Tuning a nanobody against RraB

The target is ribonuclease E inhibitor RraB from Gracilimonas, possibly just one domain of it.

Target sequence: MSRPKEIDAKVVEHIIRFGGDIDKEKPVDFFFYFPTEYAASQVEVKLLNLGFSTDLHYLDKNKKWSLSANKIMKISTDRIYELGLWFNKIAEEQGGEYDGWGAPI

Starting nanobody, numbered sequentially along the chain: EVQLVESGGGLVQTGDSLRLSCAASGSLSSNYAMAWFRQAPGKQRELVARVNNSGKALYADFAKVRFTISRDTAKQTVYLQMSSLRPEDTAVYYCAVFVKNRLYWGQGTQVTVSS

In silico complex, binder last:
Amino acid sequence: MSRPKEIDAKVVEHIIRFGGDIDKEKPVDFFFYFPTEYAASQVEVKLLNLGFSTDLHYLDKNKKWSLSANKIMKISTDRIYELGLWFNKIAEEQGGEYDGWGAPI
Amino acid sequence: EVQLVESGGGLVQTGDSLRLSCAASGSLSSNYAMAWFRQAPGKQRELVARVNNSGKALYADFAKVRFTISRDTAKQTVYLQMSSLRPEDTAVYYCAVFVKNRLYWGQGTQVTVSS
């Protein structure tokens, strides 16, 4: 499932409107779900290669592996959109999904 | 501020073993991960292995069988035991620490594997 660019733009506008300085680096989180630990670990290696910290844990209720990636980075609509396209691709290659991103205001 | 010092690299022959170590100086928070990366000439730097805060290891596919990562939390030190070395393992090996959202790098230690 691809993530529309206008959704990311709205989240960036929210960060700016409520006191975010888009020119400063912020901690940003990206969220993934996978059917197996192996699938998640394949994406985890790629995320670590890009300098993200990662956390992986199993969600018993959902029977899915939850992977989060985080990094201090500048936030822009274009950067988030391009990462999202790539994140969708690498997640789908492993039978998982990229579920979006977040950053503090 | 964190500084990382790698050691244990050198010139060895195909089939040999080496153990790399890396000590982190400075105050680390209670939640950090340590890792080894490597970079061969003309190639992108790539993960070898990461050990997280709970001690669980993650390996790149090429490293799963021949390499073992471990840590000594008391000394803020990470080790990489490399076995059955091959010429394609020739690279500069870098220690890394992930502290929350920051990534710190060592200066690297050269490993050269001759045929």

All structures and binding outcomes here come from computation, and none has been measured.

The first candidate makes three changes to the nanobody: R50->H, L58->H and K100->L. In CDR2, R50 forms a salt bridge with the target's E44, lies against its L48 and hydrogen bonds to its T54, while L58 rests on the target's helical S41, E44 and V45. In CDR3, K100 makes a backbone hydrogen bond to target S53. The set is predicted to be very damaging, and no reliable bound structure emerges. Histidine is shorter than arginine and mostly uncharged, so a lost salt bridge is one possible cause.

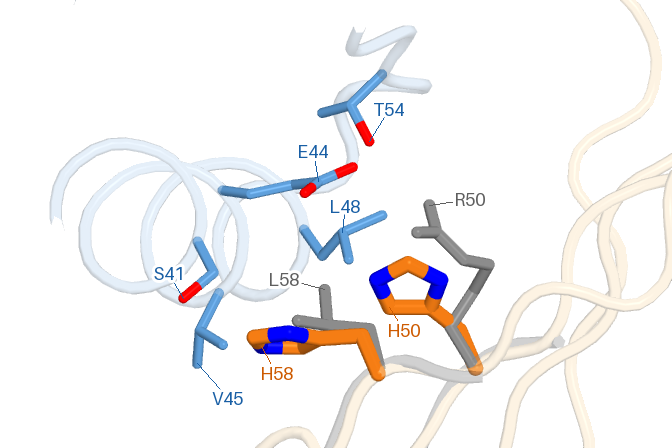
R50->H and L58->H overlaid on the starting pose near E44, V45, L48 and T54, with old side chains gray, new ones orange and target residues blue. Each close-up shows one of several predicted models, with close polar atoms joined by dashes; the discussion ignores those that don't recur across predictions.

Next comes R50->V with Y59->R, replacing the same arginine and a CDR2 tyrosine that only grazes target V45. This is expected to hurt badly, and the nanobody finds no settled position. Valine can supply neither the charge nor the hydrogen bond of R50, though the second change may also matter.

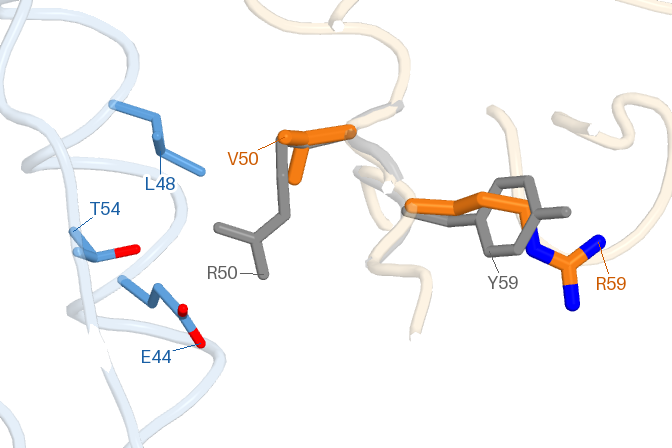
R50->V and Y59->R overlaid on the starting pose near target E44, L48 and T54.

The third candidate pairs L58->I with Y59->D, at the leucine on the target's helical surface and its lightly touching neighbor. By the score it is far inferior, with no dependable complex. Isoleucine branches closer to the backbone and may fit less well, or aspartate may be unwelcome near the target's acidic E44.

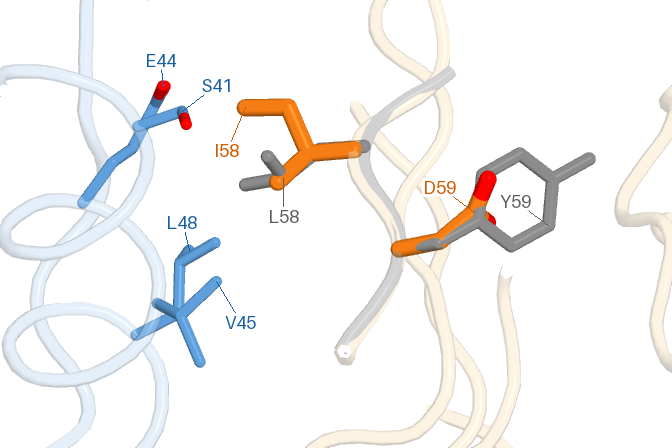
L58->I and Y59->D overlaid on the starting pose near target S41, E44, V45 and L48.

In CDR3, N101->S and L103->V shorten two side chains. N101 sits against the target's P27 and I72, and L103 against its loop residue G51. The pair is predicted to diminish binding sharply and leaves the docking uncertain. The smaller residues may fall short of those surfaces.

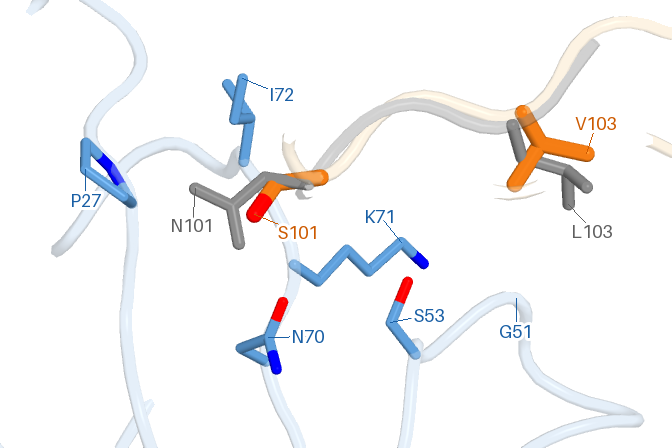
N101->S and L103->V overlaid on the starting pose near target P27, G51 and I72.

Another candidate combines Y59->D, at the light contact with target V45, with F98->Q, which removes a CDR3 ring lying across the target's L48, F52 and S53. It is predicted to be very harmful. With no trustworthy structure, the contacts cannot say why, although both candidates carrying D59 have fared poorly.

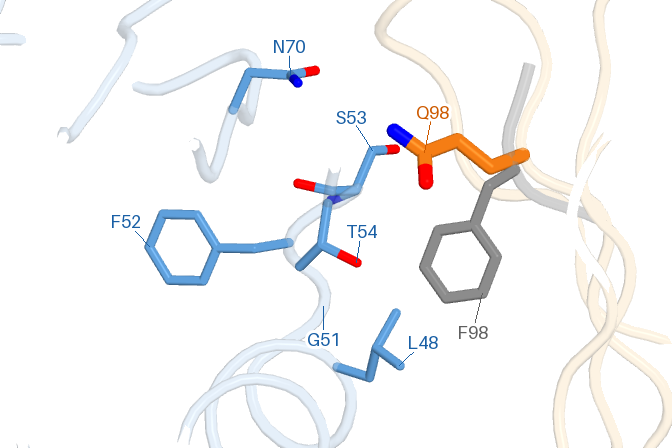
F98->Q overlaid on the starting pose near target L48, F52, S53 and T54.

The sixth candidate takes F98->Q with R102->G, giving up the same ring and an arginine that leans on target I72. This is predicted to be advantageous, and it becomes the working design. Q98 stays against target S53 and hydrogen bonds to the backbone of T54. The nanobody's G102 and V99 form backbone hydrogen bonds to S53 while K100 loses its own, and its D61 gains a hydrogen bond to target Q42. Glycine's flexibility may let CDR3 settle along this target strand, where a glutamine amide can bond as a phenyl ring cannot. The two changes share the credit.

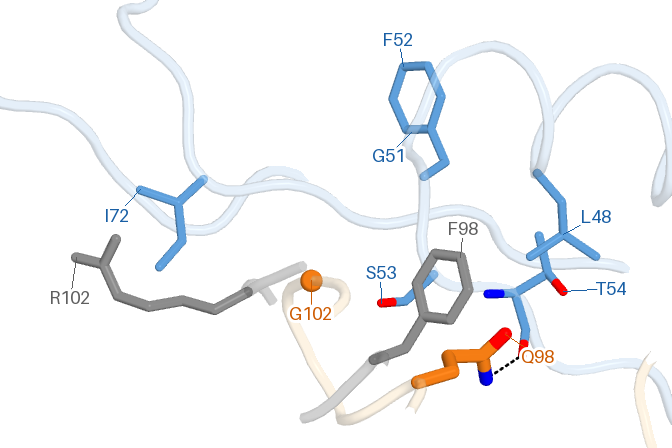
F98->Q and R102->G beside target L48, S53, T54 and I72.

On that new base come L58->V, Q98->L and V99->S. L58 covers the target's helical patch, Q98 bonds to target T54, and V99 bonds through the backbone to target S53. The trio is expected to hurt considerably, and no convincing complex forms. Leucine cannot make the glutamine's hydrogen bond, and valine offers less reach at 58; either could contribute.

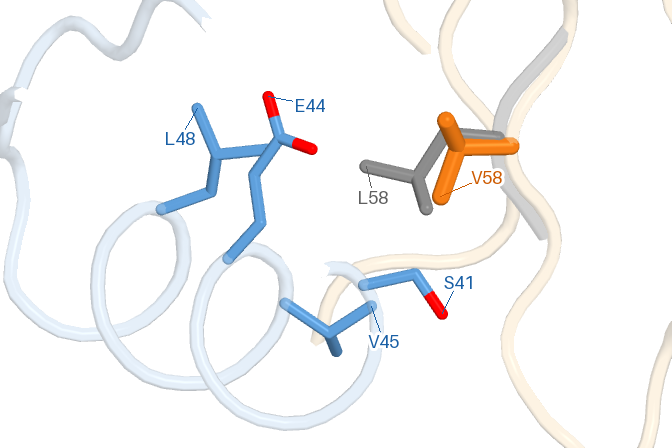
L58->V overlaid on the working design's pose near target S41, E44, V45 and L48.

The eighth candidate carries K56->N, V99->H and N101->H. K56, in CDR2, forms a salt bridge with target E37, V99 bonds to target S53, and N101 now rests on target I72. The result is far inferior by the score, with the binding mode unresolved. Asparagine gives up the charge pairing, and the histidines might crowd CDR3.

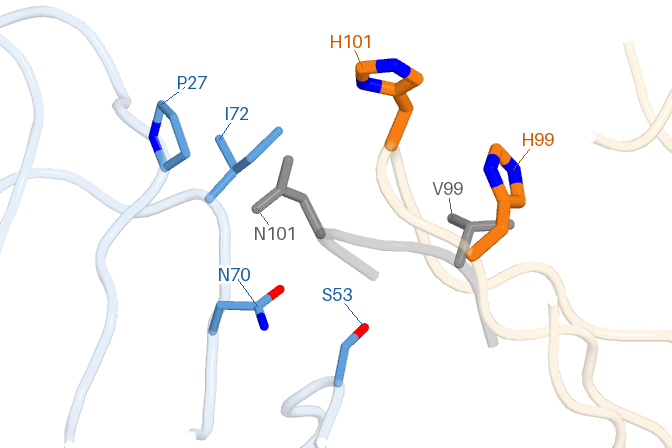
N101->H and V99->H overlaid on the working design's pose near target P27, S53, N70 and I72.

Then K100->Y and N101->P replace a lysine that just brushes the target's S53 and N70, and the asparagine on its I72. This candidate is predicted to diminish binding greatly. It has no reliable placement, so the contacts offer no explanation.

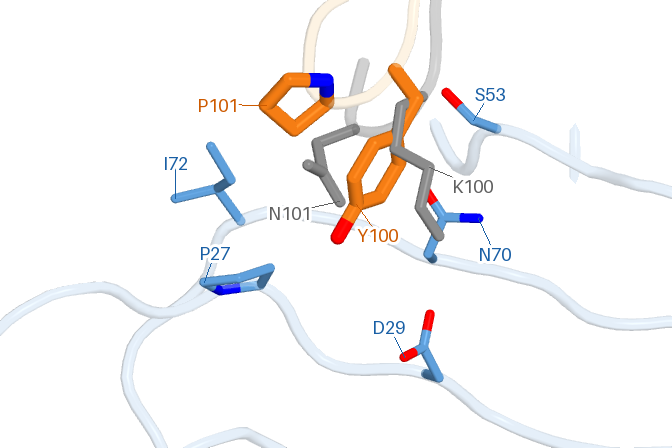
K100->Y and N101->P overlaid on the working design's pose near target P27, D29, N70 and I72.

The tenth candidate tries Q98->S and N101->K, at the contacts with the target's S53 and T54 and with its I72. The pair is predicted to be severely damaging, and the modelled arrangement is too uncertain to read. Serine is polar, but may be too short to reach the backbone of T54.

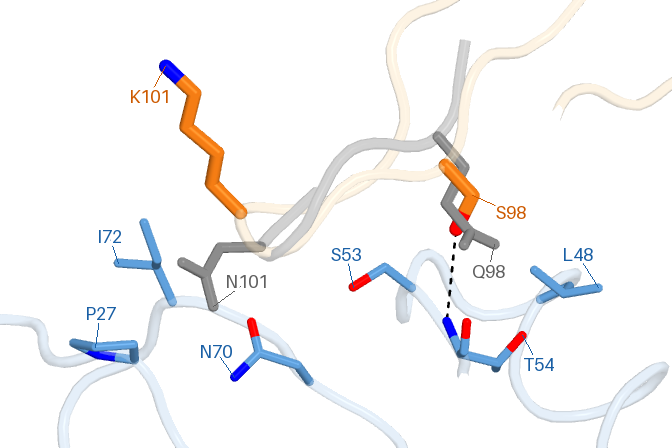
Q98->S and N101->K near target S53, T54, N70 and I72.

Back in CDR2, L58->M and Y59->V alter the leucine on the target's S41, E44 and V45 and the tyrosine skimming V45. These are expected to hurt a great deal, with no clear docking. Methionine keeps the hydrophobic character, so leucine's shape may matter, or Y59 may support the nanobody in ways its slight contact does not reveal.

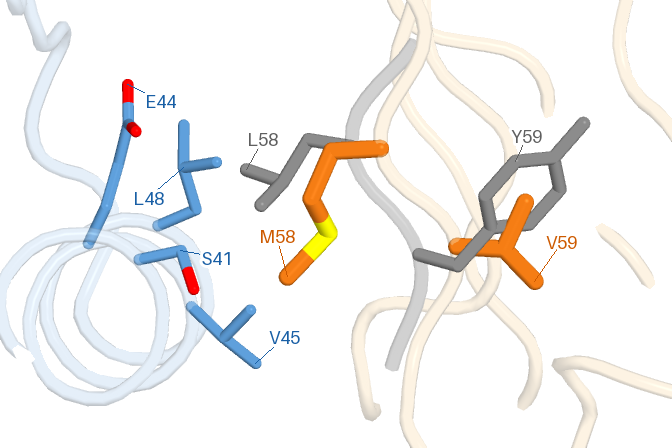
L58->M and Y59->V overlaid on the working design's pose near target S41, E44 and V45.

The twelfth candidate joins K56->N, at the salt bridge with target E37, to G102->L, at a backbone bond with target S53. It is predicted to be strongly harmful. N56 makes no lasting contact, and L102 only grazes target I72, without the glycine's bond. The hydrogen bonds from V99 to target S53 and from D61 to target Q42 also vanish. The nanobody seems to lose its hold on both helix and strand, perhaps because one change removes a charge and the other restricts the CDR3 backbone.

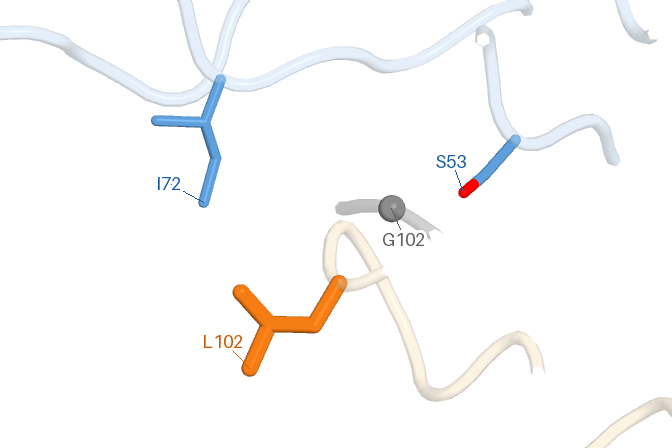
G102->L beside target S53 and I72.

With Q98->F and L103->P, the original ring replaces the glutamine bonded to target T54, and proline replaces the leucine on target G51. By the score this is much inferior, and no credible complex results. Phenylalanine cannot keep the side-chain hydrogen bond, and proline may distort the end of CDR3.

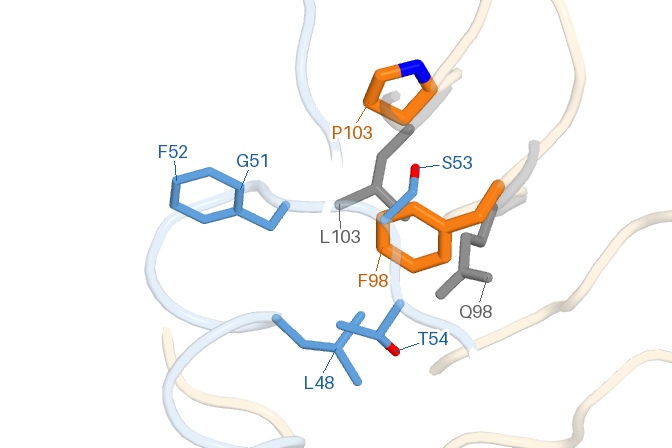
Q98->F and L103->P overlaid on the working design's pose near target G51, S53 and T54.

The fourteenth candidate makes Y59->H, Q98->T and N101->D, where the old residues meet the target at V45, at S53 and T54, and at I72, respectively. Binding is predicted to diminish steeply, and the placement is again unreliable. Threonine lacks glutamine's reach, and aspartate brings a negative charge toward the region of target D29, but the effects cannot be separated.

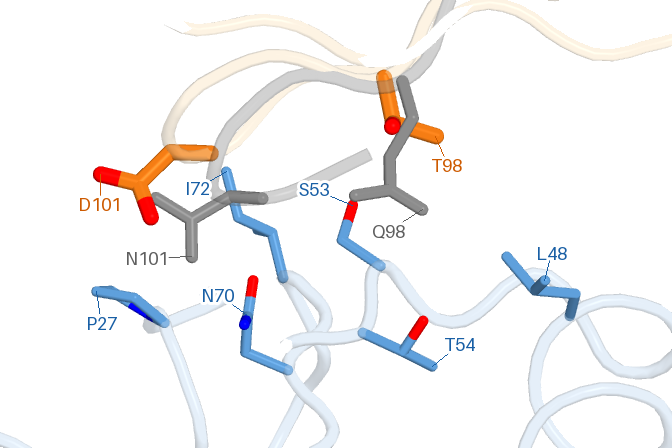
Q98->T and N101->D overlaid on the working design's pose near target P27, S53, T54 and I72.

Next, L58->M and G102->R change the leucine on the helical patch and restore arginine in place of the glycine bonded to target S53. The combination is predicted to be highly damaging and yields no firm structure. This fits the idea that Q98 works best alongside glycine at 102, although M58 has also appeared in another poor candidate.

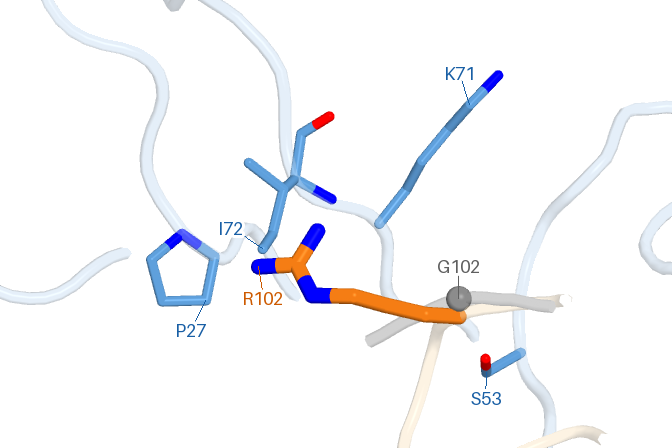
G102->R overlaid on the working design's pose near target P27, S53 and I72.

The sixteenth candidate combines A33->Q, K100->Y and N101->P. A33, in CDR1, has no lasting target contact, K100 brushes the target's S53 and N70, and N101 rests on its I72. Together they are predicted to boost binding, and this becomes the working design. Q33 hydrogen bonds to target T54. Y100 lies against the target's D29 and N70 and hydrogen bonds to D29, while P101 sits on target P27 and makes a backbone hydrogen bond to N70. The nanobody's R50 lets go of T54 and L48, and its D61 releases Q42.

The ninth candidate had the same two CDR3 changes and fared badly, so A33->Q makes the difference in this setting. Its longer polar side chain may anchor the nanobody at T54 so that the tyrosine and proline can engage their strands. It has not been tried without them.

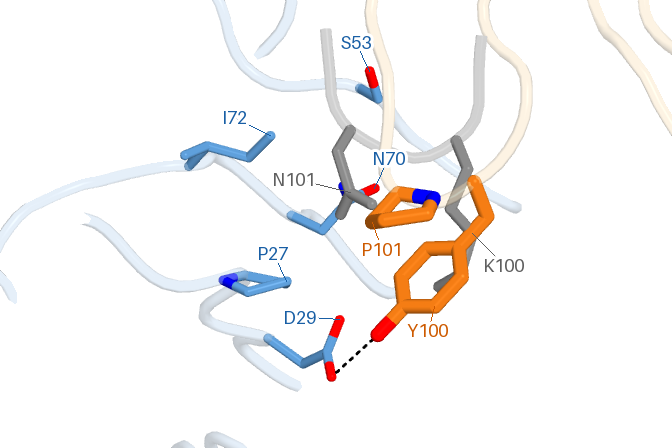
K100->Y and N101->P beside target P27, D29, N70 and I72.

That design is the best overall, carrying A33->Q, F98->Q, K100->Y, N101->P and R102->G. It is far superior to the start by the score, though its predicted interface is only moderately certain.

Final sequence: EVQLVESGGGLVQTGDSLRLSCAASGSLSSNYQMAWFRQAPGKQRELVARVNNSGKALYADFAKVRFTISRDTAKQTVYLQMSSLRPEDTAVYYCAVQVYPGLYWGQGTQVTVSS

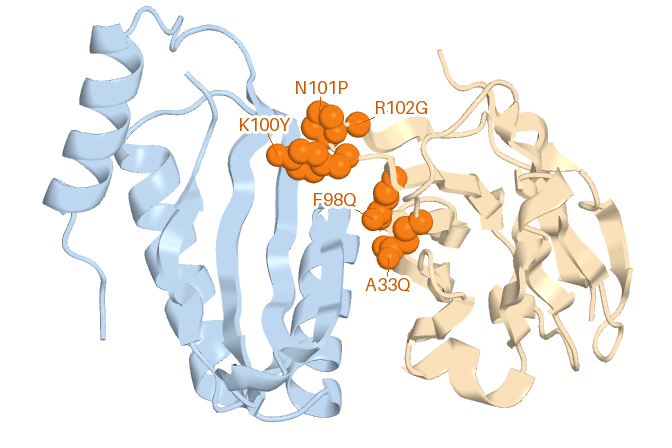
The final complex, with the target pale blue, the nanobody pale orange and the changed side chains as orange spheres.

On this target's helical surface, the predictions favor positive charges and hydrophobic cover: the nanobody's R50 and K56 pair with E44 and E37, and its L58 lies on E44 and V45. The framework contributes too, with F37 on target L48, and L47 on V45 and L48 with a backbone bond to N49. Along the target's strands, they favor long, neutral hydrogen bonders at nanobody positions 33 and 98, both reaching T54, and a flexible glycine at 102. Tyrosine at 100 and proline at 101 suit the target's D29, N70 and P27, but were favored only together with Q33.

The predictions argue against removing the charge at 50 or 56, replacing L58, Y59 or L103, making Q98 shorter or hydrophobic, and putting a large side chain at 102. Each of these was tried alongside other changes, so they are cautions about combinations more than verdicts on single residues.